Biochemist: This site on the BED-type domain-containing protein mixes greasy side chains, charged groups and exposed loop backbone. How does a 79-residue minibinder cover the grease without stranding the polar groups?

Target: MPSMTTSKVSRWDQHGREHTVHVSKSGVQRTLRCATCGWQKKAQFLPWLKAEEHLAEEHQATVDPTDS

Starting binder: SIKKEFKDSFEKNGVSPKKDRRKIRRFFRRVIKGEDPDKVAIKLAKEVGVSPRKIDNIFSPFENKMSIEQMSALFDAIN

The predicted pose of the binder on its target:
């Protein structure tokens, strides 16, 4: 699956607030940036997993309305 | 030491640098050759019998410090 189709990861907390990690490509690396708190991380692998972990741990944002 | 930290990171996540050495070496070769690093990481997870999150946990602490080539060389130094 091409990672270019996943440029952000959004999850909702139990209060209905959306939290988003933006994924941008910088050469061969991806940079993750959380729009809620400004957290940043460089990733070489599996950036969506790092994004999910951050959203869950720091914002209690685990709800994905597209998940079945 | 960074070598011990790297070795410990594998073991903490259920992957043995000795038992899984060939699979880990293949992973590094594929990524260095330019295969999609996400797909190759998922393949490694399947081959060693752990979730992709475990593979991510292994490498994540080092991804801002080392290139893939440096990680490969560090892995070669683990006995």
């Amino acid at each position: 699956m091409p990672s270019m189709t996943t440029s952000k990861v959004s999850r909702w907390d139990q209060h209905g607030r959306e939290h988003t990690v933006h994924v941008s490509k910088s050469g061969v690396q991806r940079t993750l940036r959380c729009a809620t708190c400004g957290w940043q991380k460089k990733a070489q692998f599996l950036p969506w997993l790092k994004a999910e972990e951050h959203l869950a741990e720091e914002h209690q944002a685990t709800v994905d309305p597209t998940d079945s | 030491s960074i070598k011990k930290e790297f070795k410990d990171s594998f073991e903490k996540n259920g992957v043995s640098p000795k038992k899984d050495r060939r699979k880990i070496r293949r992973f590094f070769r594929r990524v260095i050759k330019g295969e999609d690093p996400d797909k190759v990481a998922i393949k490694l997870a399947k081959e060693v019998g752990v979730s992709p999150r475990k593979i991510d946990n292994i490498f994540s602490p080092f991804e801002n410090k080392m290139s893939i080539e440096q990680m490969s060389a560090l892995f070669d130094a683990i006995n």

Structural biologist: None of these binders was made or assayed, so all structures and binding effects are predictions. The binder meets target F45, L46, W48 and L49, bordered by target R30, K41 and K50. Each mutant is compared with the template, the best design so far.

Biochemist: What does I42M/E63K do?

Structural biologist: Binder I42, in helix 3, rests against target L46 and W48. E63, in helix 4, hydrogen-bonds with target Q44, touches target F45 and pairs with target K50. The calculation disfavors the mutant. The binder docks differently, with M42 on target F45 and K63 against target W48, perhaps because lysine repels target K50.

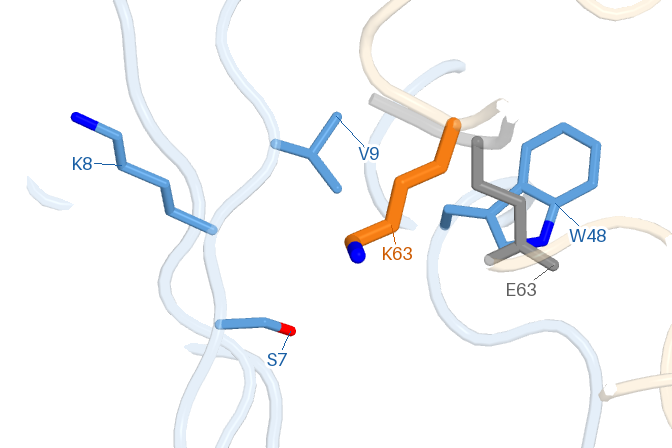
E63K near target K8 and W48, with the old binder laid onto the new pose (old side chain gray, new orange, target blue). Each close-up shows one of several predicted models, with close polar atoms joined by dashes; the description keeps to bonds found in a majority of the models.

Biochemist: And D56Y/E63Y?

Structural biologist: D56, in helix 4, touches target L46 and L49 and, like E63, forms a salt bridge with target K50. This pair is strongly disfavored. No reliable pose emerges, plausibly because that lysine loses both acidic partners.

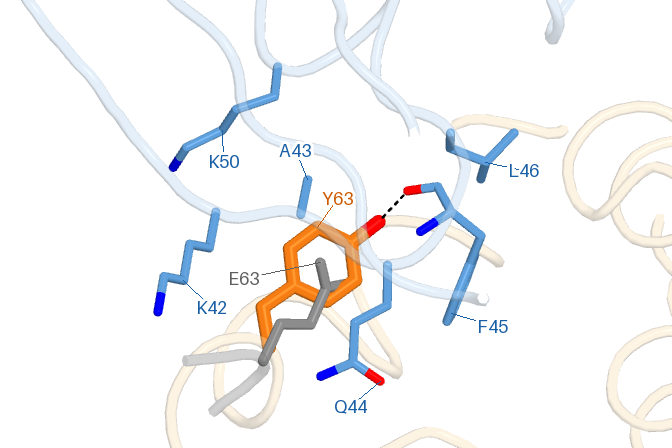
E63Y beside target Q44, F45 and K50.

Biochemist: What about R21L/I42L?

Structural biologist: R21, in helix 2, has no lasting target contact, while I42 meets target L46 and W48. The calculation favors this mutant, which becomes the template. L21 also lacks a steady partner, and L42 lies against target L46. These contacts don't explain the gain.

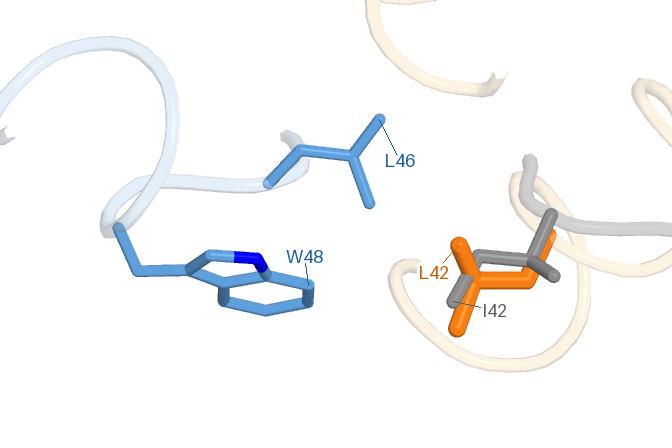
I42L beside target L46 and W48.

Biochemist: How does V31W/S60A fare?

Structural biologist: V31, in helix 2, contacts target F45, and S60, in helix 4, grazes target K41 and K50. The mutant is heavily disfavored and cannot be placed with confidence. Tryptophan may be too bulky there, though losing the serine hydroxyl could also matter.

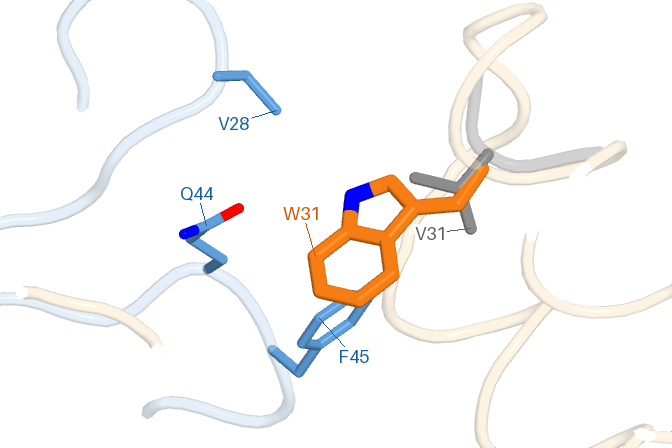
V31W near target V28 and F45, with the mutant laid onto the template's pose.

Biochemist: And M66H/I68W?

Structural biologist: The backbone of loop residue M66 hydrogen-bonds to target Q44, and I68, in helix 5, leans on target F45. The calculation strongly disfavors the change. Docking becomes uncertain, possibly because the large indole crowds the target loop.

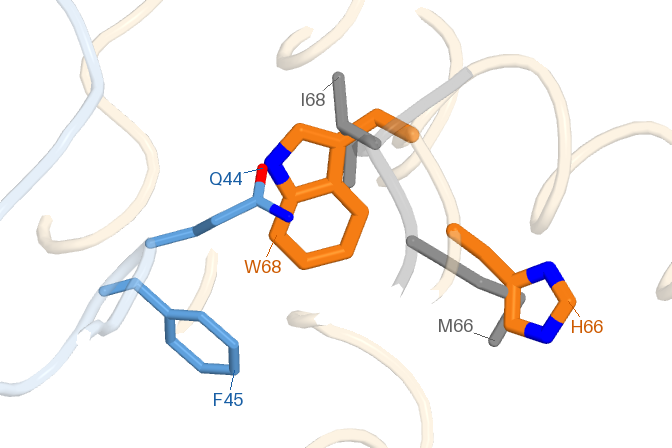
M66H and I68W beside target Q44 and F45.

Biochemist: What happens with F59N/E63L?

Structural biologist: F59, in helix 4, sits against target F45, while E63 bonds to the backbone of target Q44 and F45 and pairs with target K50. This mutant is sharply disfavored, with no dependable pose. Asparagine probably covers the target ring poorly, and leucine cannot supply glutamate's polar bonds.

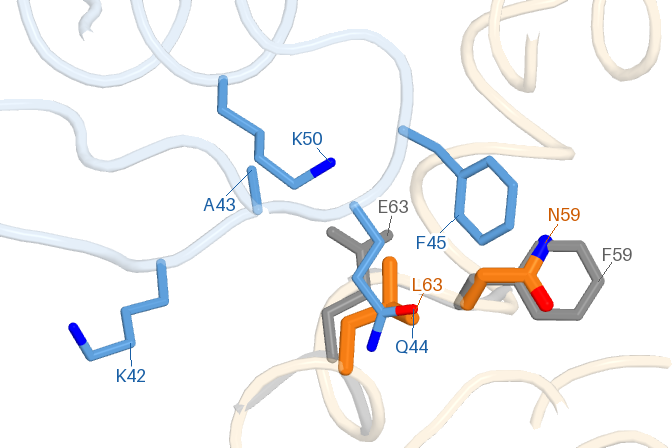
F59N and E63L near target Q44, F45 and K50, with the mutant laid onto the template's pose.

Biochemist: And F27M/S60D?

Structural biologist: F27, in helix 2, contacts target F45, and S60 only brushes target K41 and K50. The pair is favored and carried forward. D60 forms salt bridges with both lysines, while M27 hardly reaches target F45. Binder A41 replaces V31 against that ring, and D56 stops packing against target K50. The new bridges are the likeliest benefit, although neither mutation appears alone.

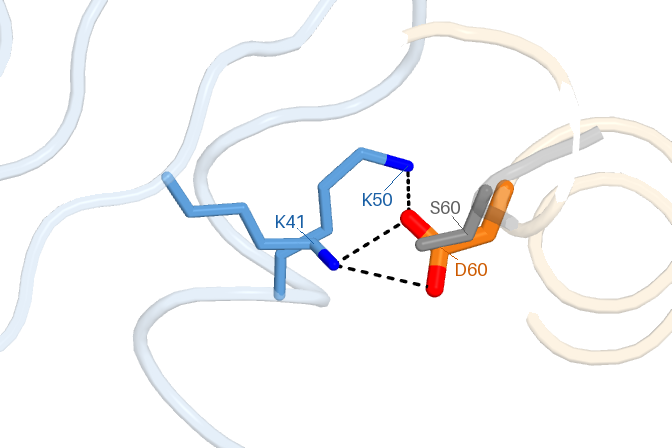
S60D beside target K41 and K50.

Biochemist: What does R53D/D60E give?

Structural biologist: R53, in helix 4, lies along target L49 and hydrogen-bonds to its backbone, while D60 bridges target K41 and K50. The calculation disfavors this by a wide margin and finds no convincing pose. D53 may repel target E52 and E53, and the longer E60 may fit the lysines less well.

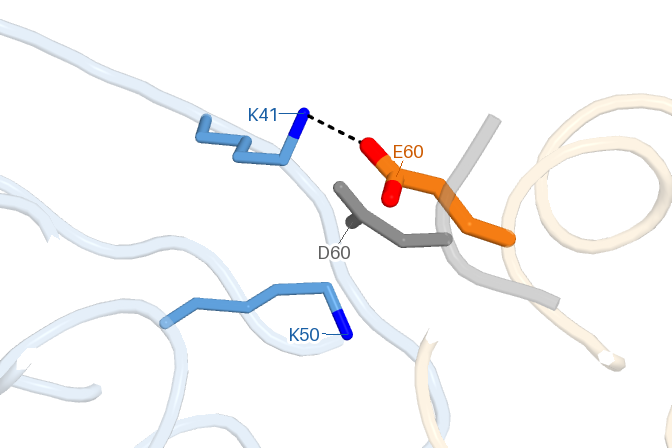
D60E beside target K41 and K50.

Biochemist: How about D38F/I68Y?

Structural biologist: D38, in helix 3, pairs with target R30, bonds to the backbone of target L46 and touches target L46 and W48. I68 meets target F45, and its backbone bonds to target Q44. The mutant is strongly disfavored, its placement unresolved. Phenylalanine cannot replace the carboxylate's bonds, and tyrosine may be oversized at 68.

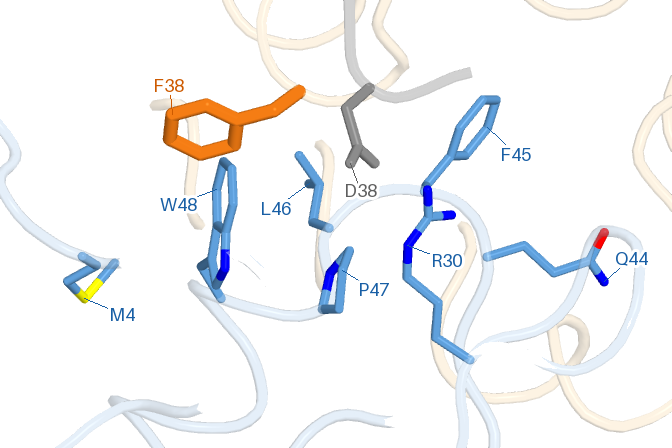
D38F among target R30, L46 and W48.

Biochemist: And P52M/E63W?

Structural biologist: P52, in helix 4, skims target L46 and L49, while E63 links the target loop and target K50. The calculation heavily disfavors the pair. Without a trustworthy pose, I can only suspect the loss of glutamate's bonds.

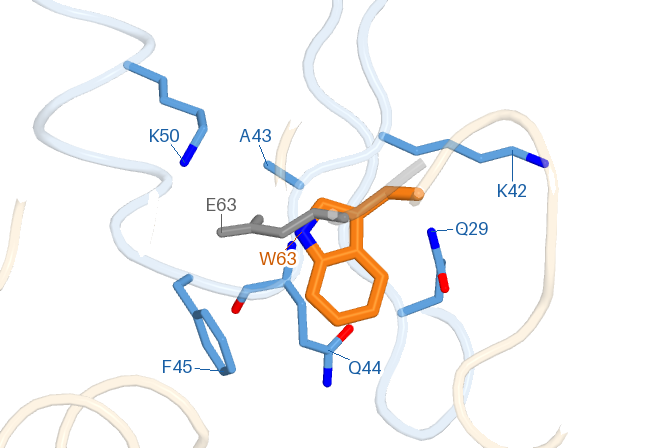
E63W beside target Q44, F45 and K50.

Biochemist: What comes of K43D/R53K?

Structural biologist: K43, in helix 3, has no steady target partner, and R53 contacts target L49. This mutant is favored and becomes the template. K53 forms a salt bridge with target E53, D43 remains without a partner, and binder I55 loses contact with target L46. The new charge pair may help, but an indirect effect of D43 is possible.

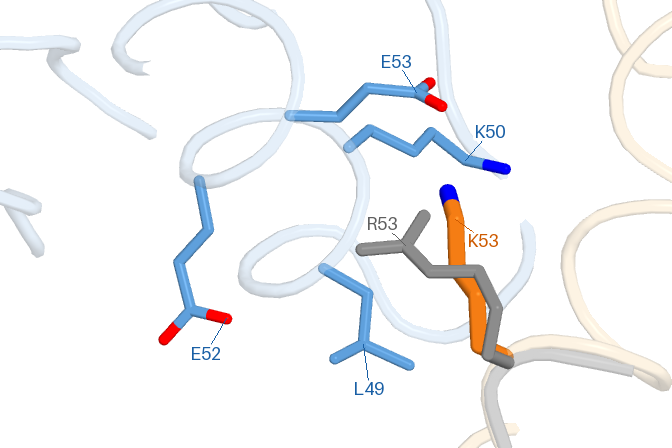
R53K near target L49, E52 and E53.

Biochemist: And M27F/F59L?

Structural biologist: M27 is at the fringe of target F45, and F59 presses against it. The calculation is essentially indifferent, so the template stays. F27 and L59 both contact that ring. Binder N64 gains contact with target K42, while M66 and I68 lose contacts with target Q44. Leucine seems adequate at 59, at least with F27 restored.

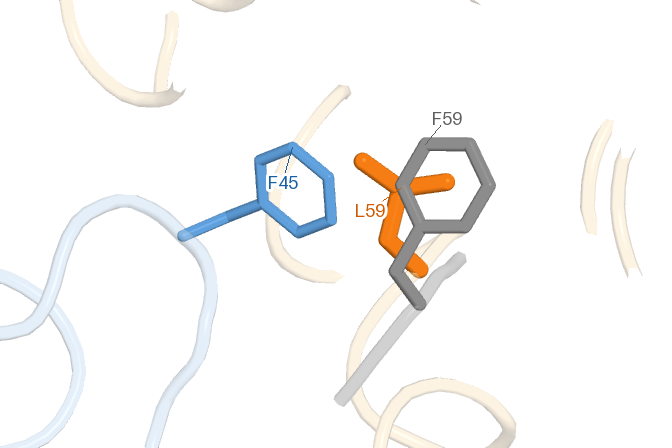
F59L beside target F45.

Biochemist: How does K53D/E63A do?

Structural biologist: K53 pairs with target E53, and E63 bonds with target Q29, Q44, F45 and K50. The change is strongly disfavored, leaving no credible pose. Aspartate would face a like charge, and alanine lacks the carboxylate, so either could be responsible.

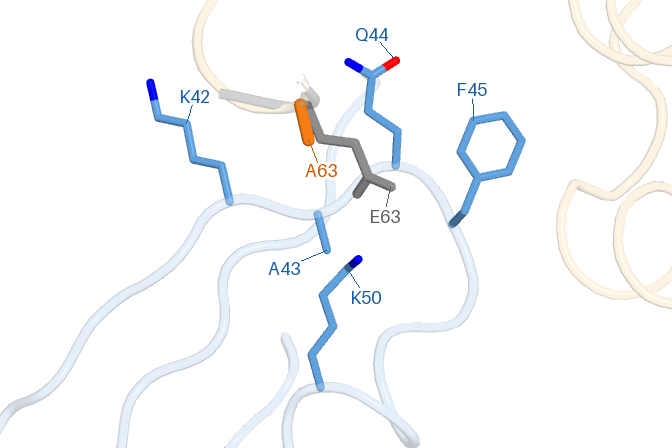
E63A near target Q44, F45 and K50, with the mutant laid onto the template's pose.

Biochemist: What about D38Y/I68L?

Structural biologist: D38 holds target R30 and the backbone of target L46, while I68 touches target Q44 and F45. The calculation sharply disfavors this mutant. Y38 still contacts target L46 and W48 and makes a backbone bond with target F45, but aspartate's polar links vanish. L68 retains only target F45. Binder M27 gains packing on that ring as E63 loses it, and D56 settles against target K50, close to the like-charged target E53. Losing the bridge to target R30 probably contributes.

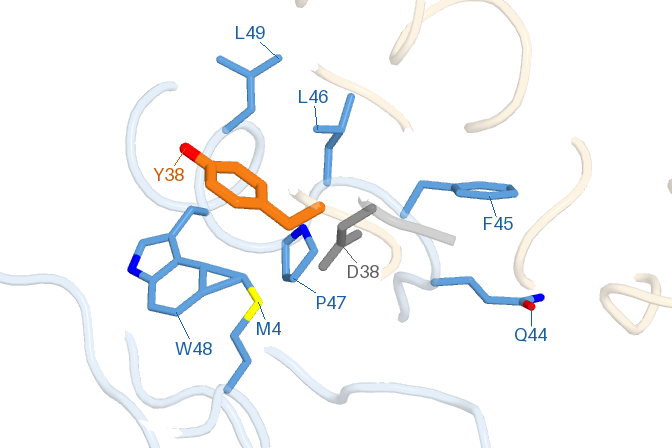
D38Y beside target F45, L46 and W48.

Biochemist: And F59Y/S67T?

Structural biologist: F59 rests on target F45, and loop residue S67 lightly touches target Q44. This pair is disfavored. Both replacements keep those contacts, but E63 loses its hydrogen bond to the backbone of target F45. The added tyrosine hydroxyl may disturb the local fit.

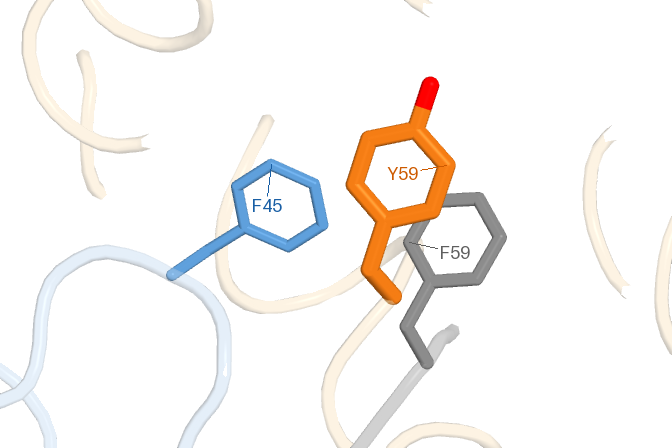
F59Y beside target F45.

Biochemist: What does D38H/E63A do?

Structural biologist: D38 and E63 pair with target R30 and K50, respectively, and both bond to the target loop's backbone. The mutant is strongly disfavored and has no well-defined pose, likely because both carboxylates are gone.

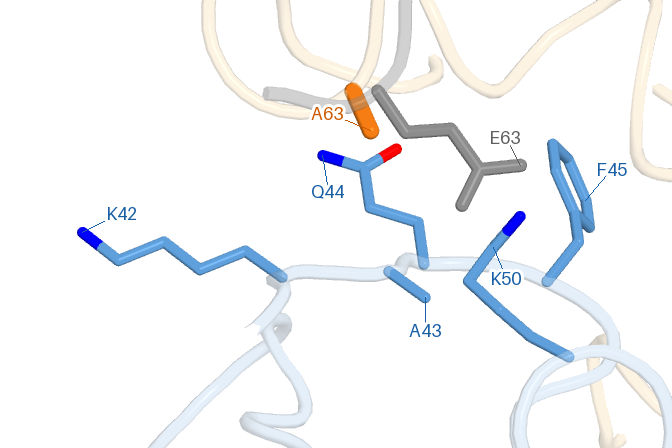
E63A beside target Q44, F45 and K50.

Biochemist: Which design comes out best overall?

Structural biologist: The one carrying R21L/F27M/I42L/K43D/R53K/S60D. The calculation strongly favors it over the start and models its interface confidently.

Final binder: SIKKEFKDSFEKNGVSPKKDLRKIRRMFRRVIKGEDPDKVALDLAKEVGVSPKKIDNIFDPFENKMSIEQMSALFDAIN

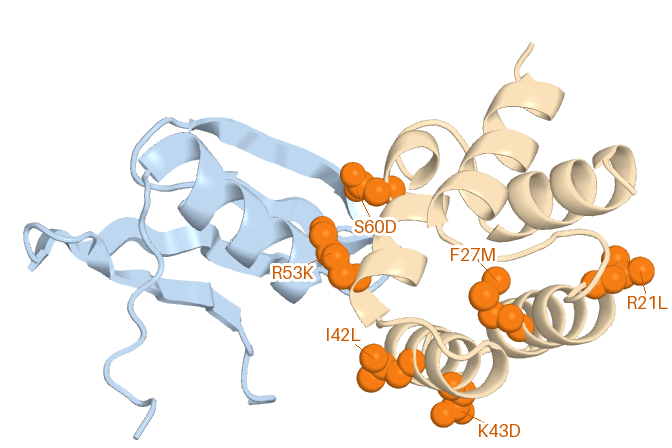
The final complex, with the target pale blue, the binder pale orange and the mutated side chains as orange spheres.

Biochemist: So what does this target want from a binder?

Structural biologist: The predictions favor nonpolar cover surrounded by matched charges. Binder P37, F59 and I68 cover target F45, while binder A41 and L42 cover target L46. Among the acids, D38 faces target R30, D56 and E63 face target K50, and D60 spans target K41 and K50. D38 and E63 also bond to the loop backbone, and lysine at 53 complements target E53.

Because the mutations come in pairs, individual roles remain inferences. Still, the predictions favor keeping the acids at 38 and 63, aspartate at 60 and a nonpolar side chain at 59, while avoiding an acid at 53 and bulky aromatics at 31 or 68.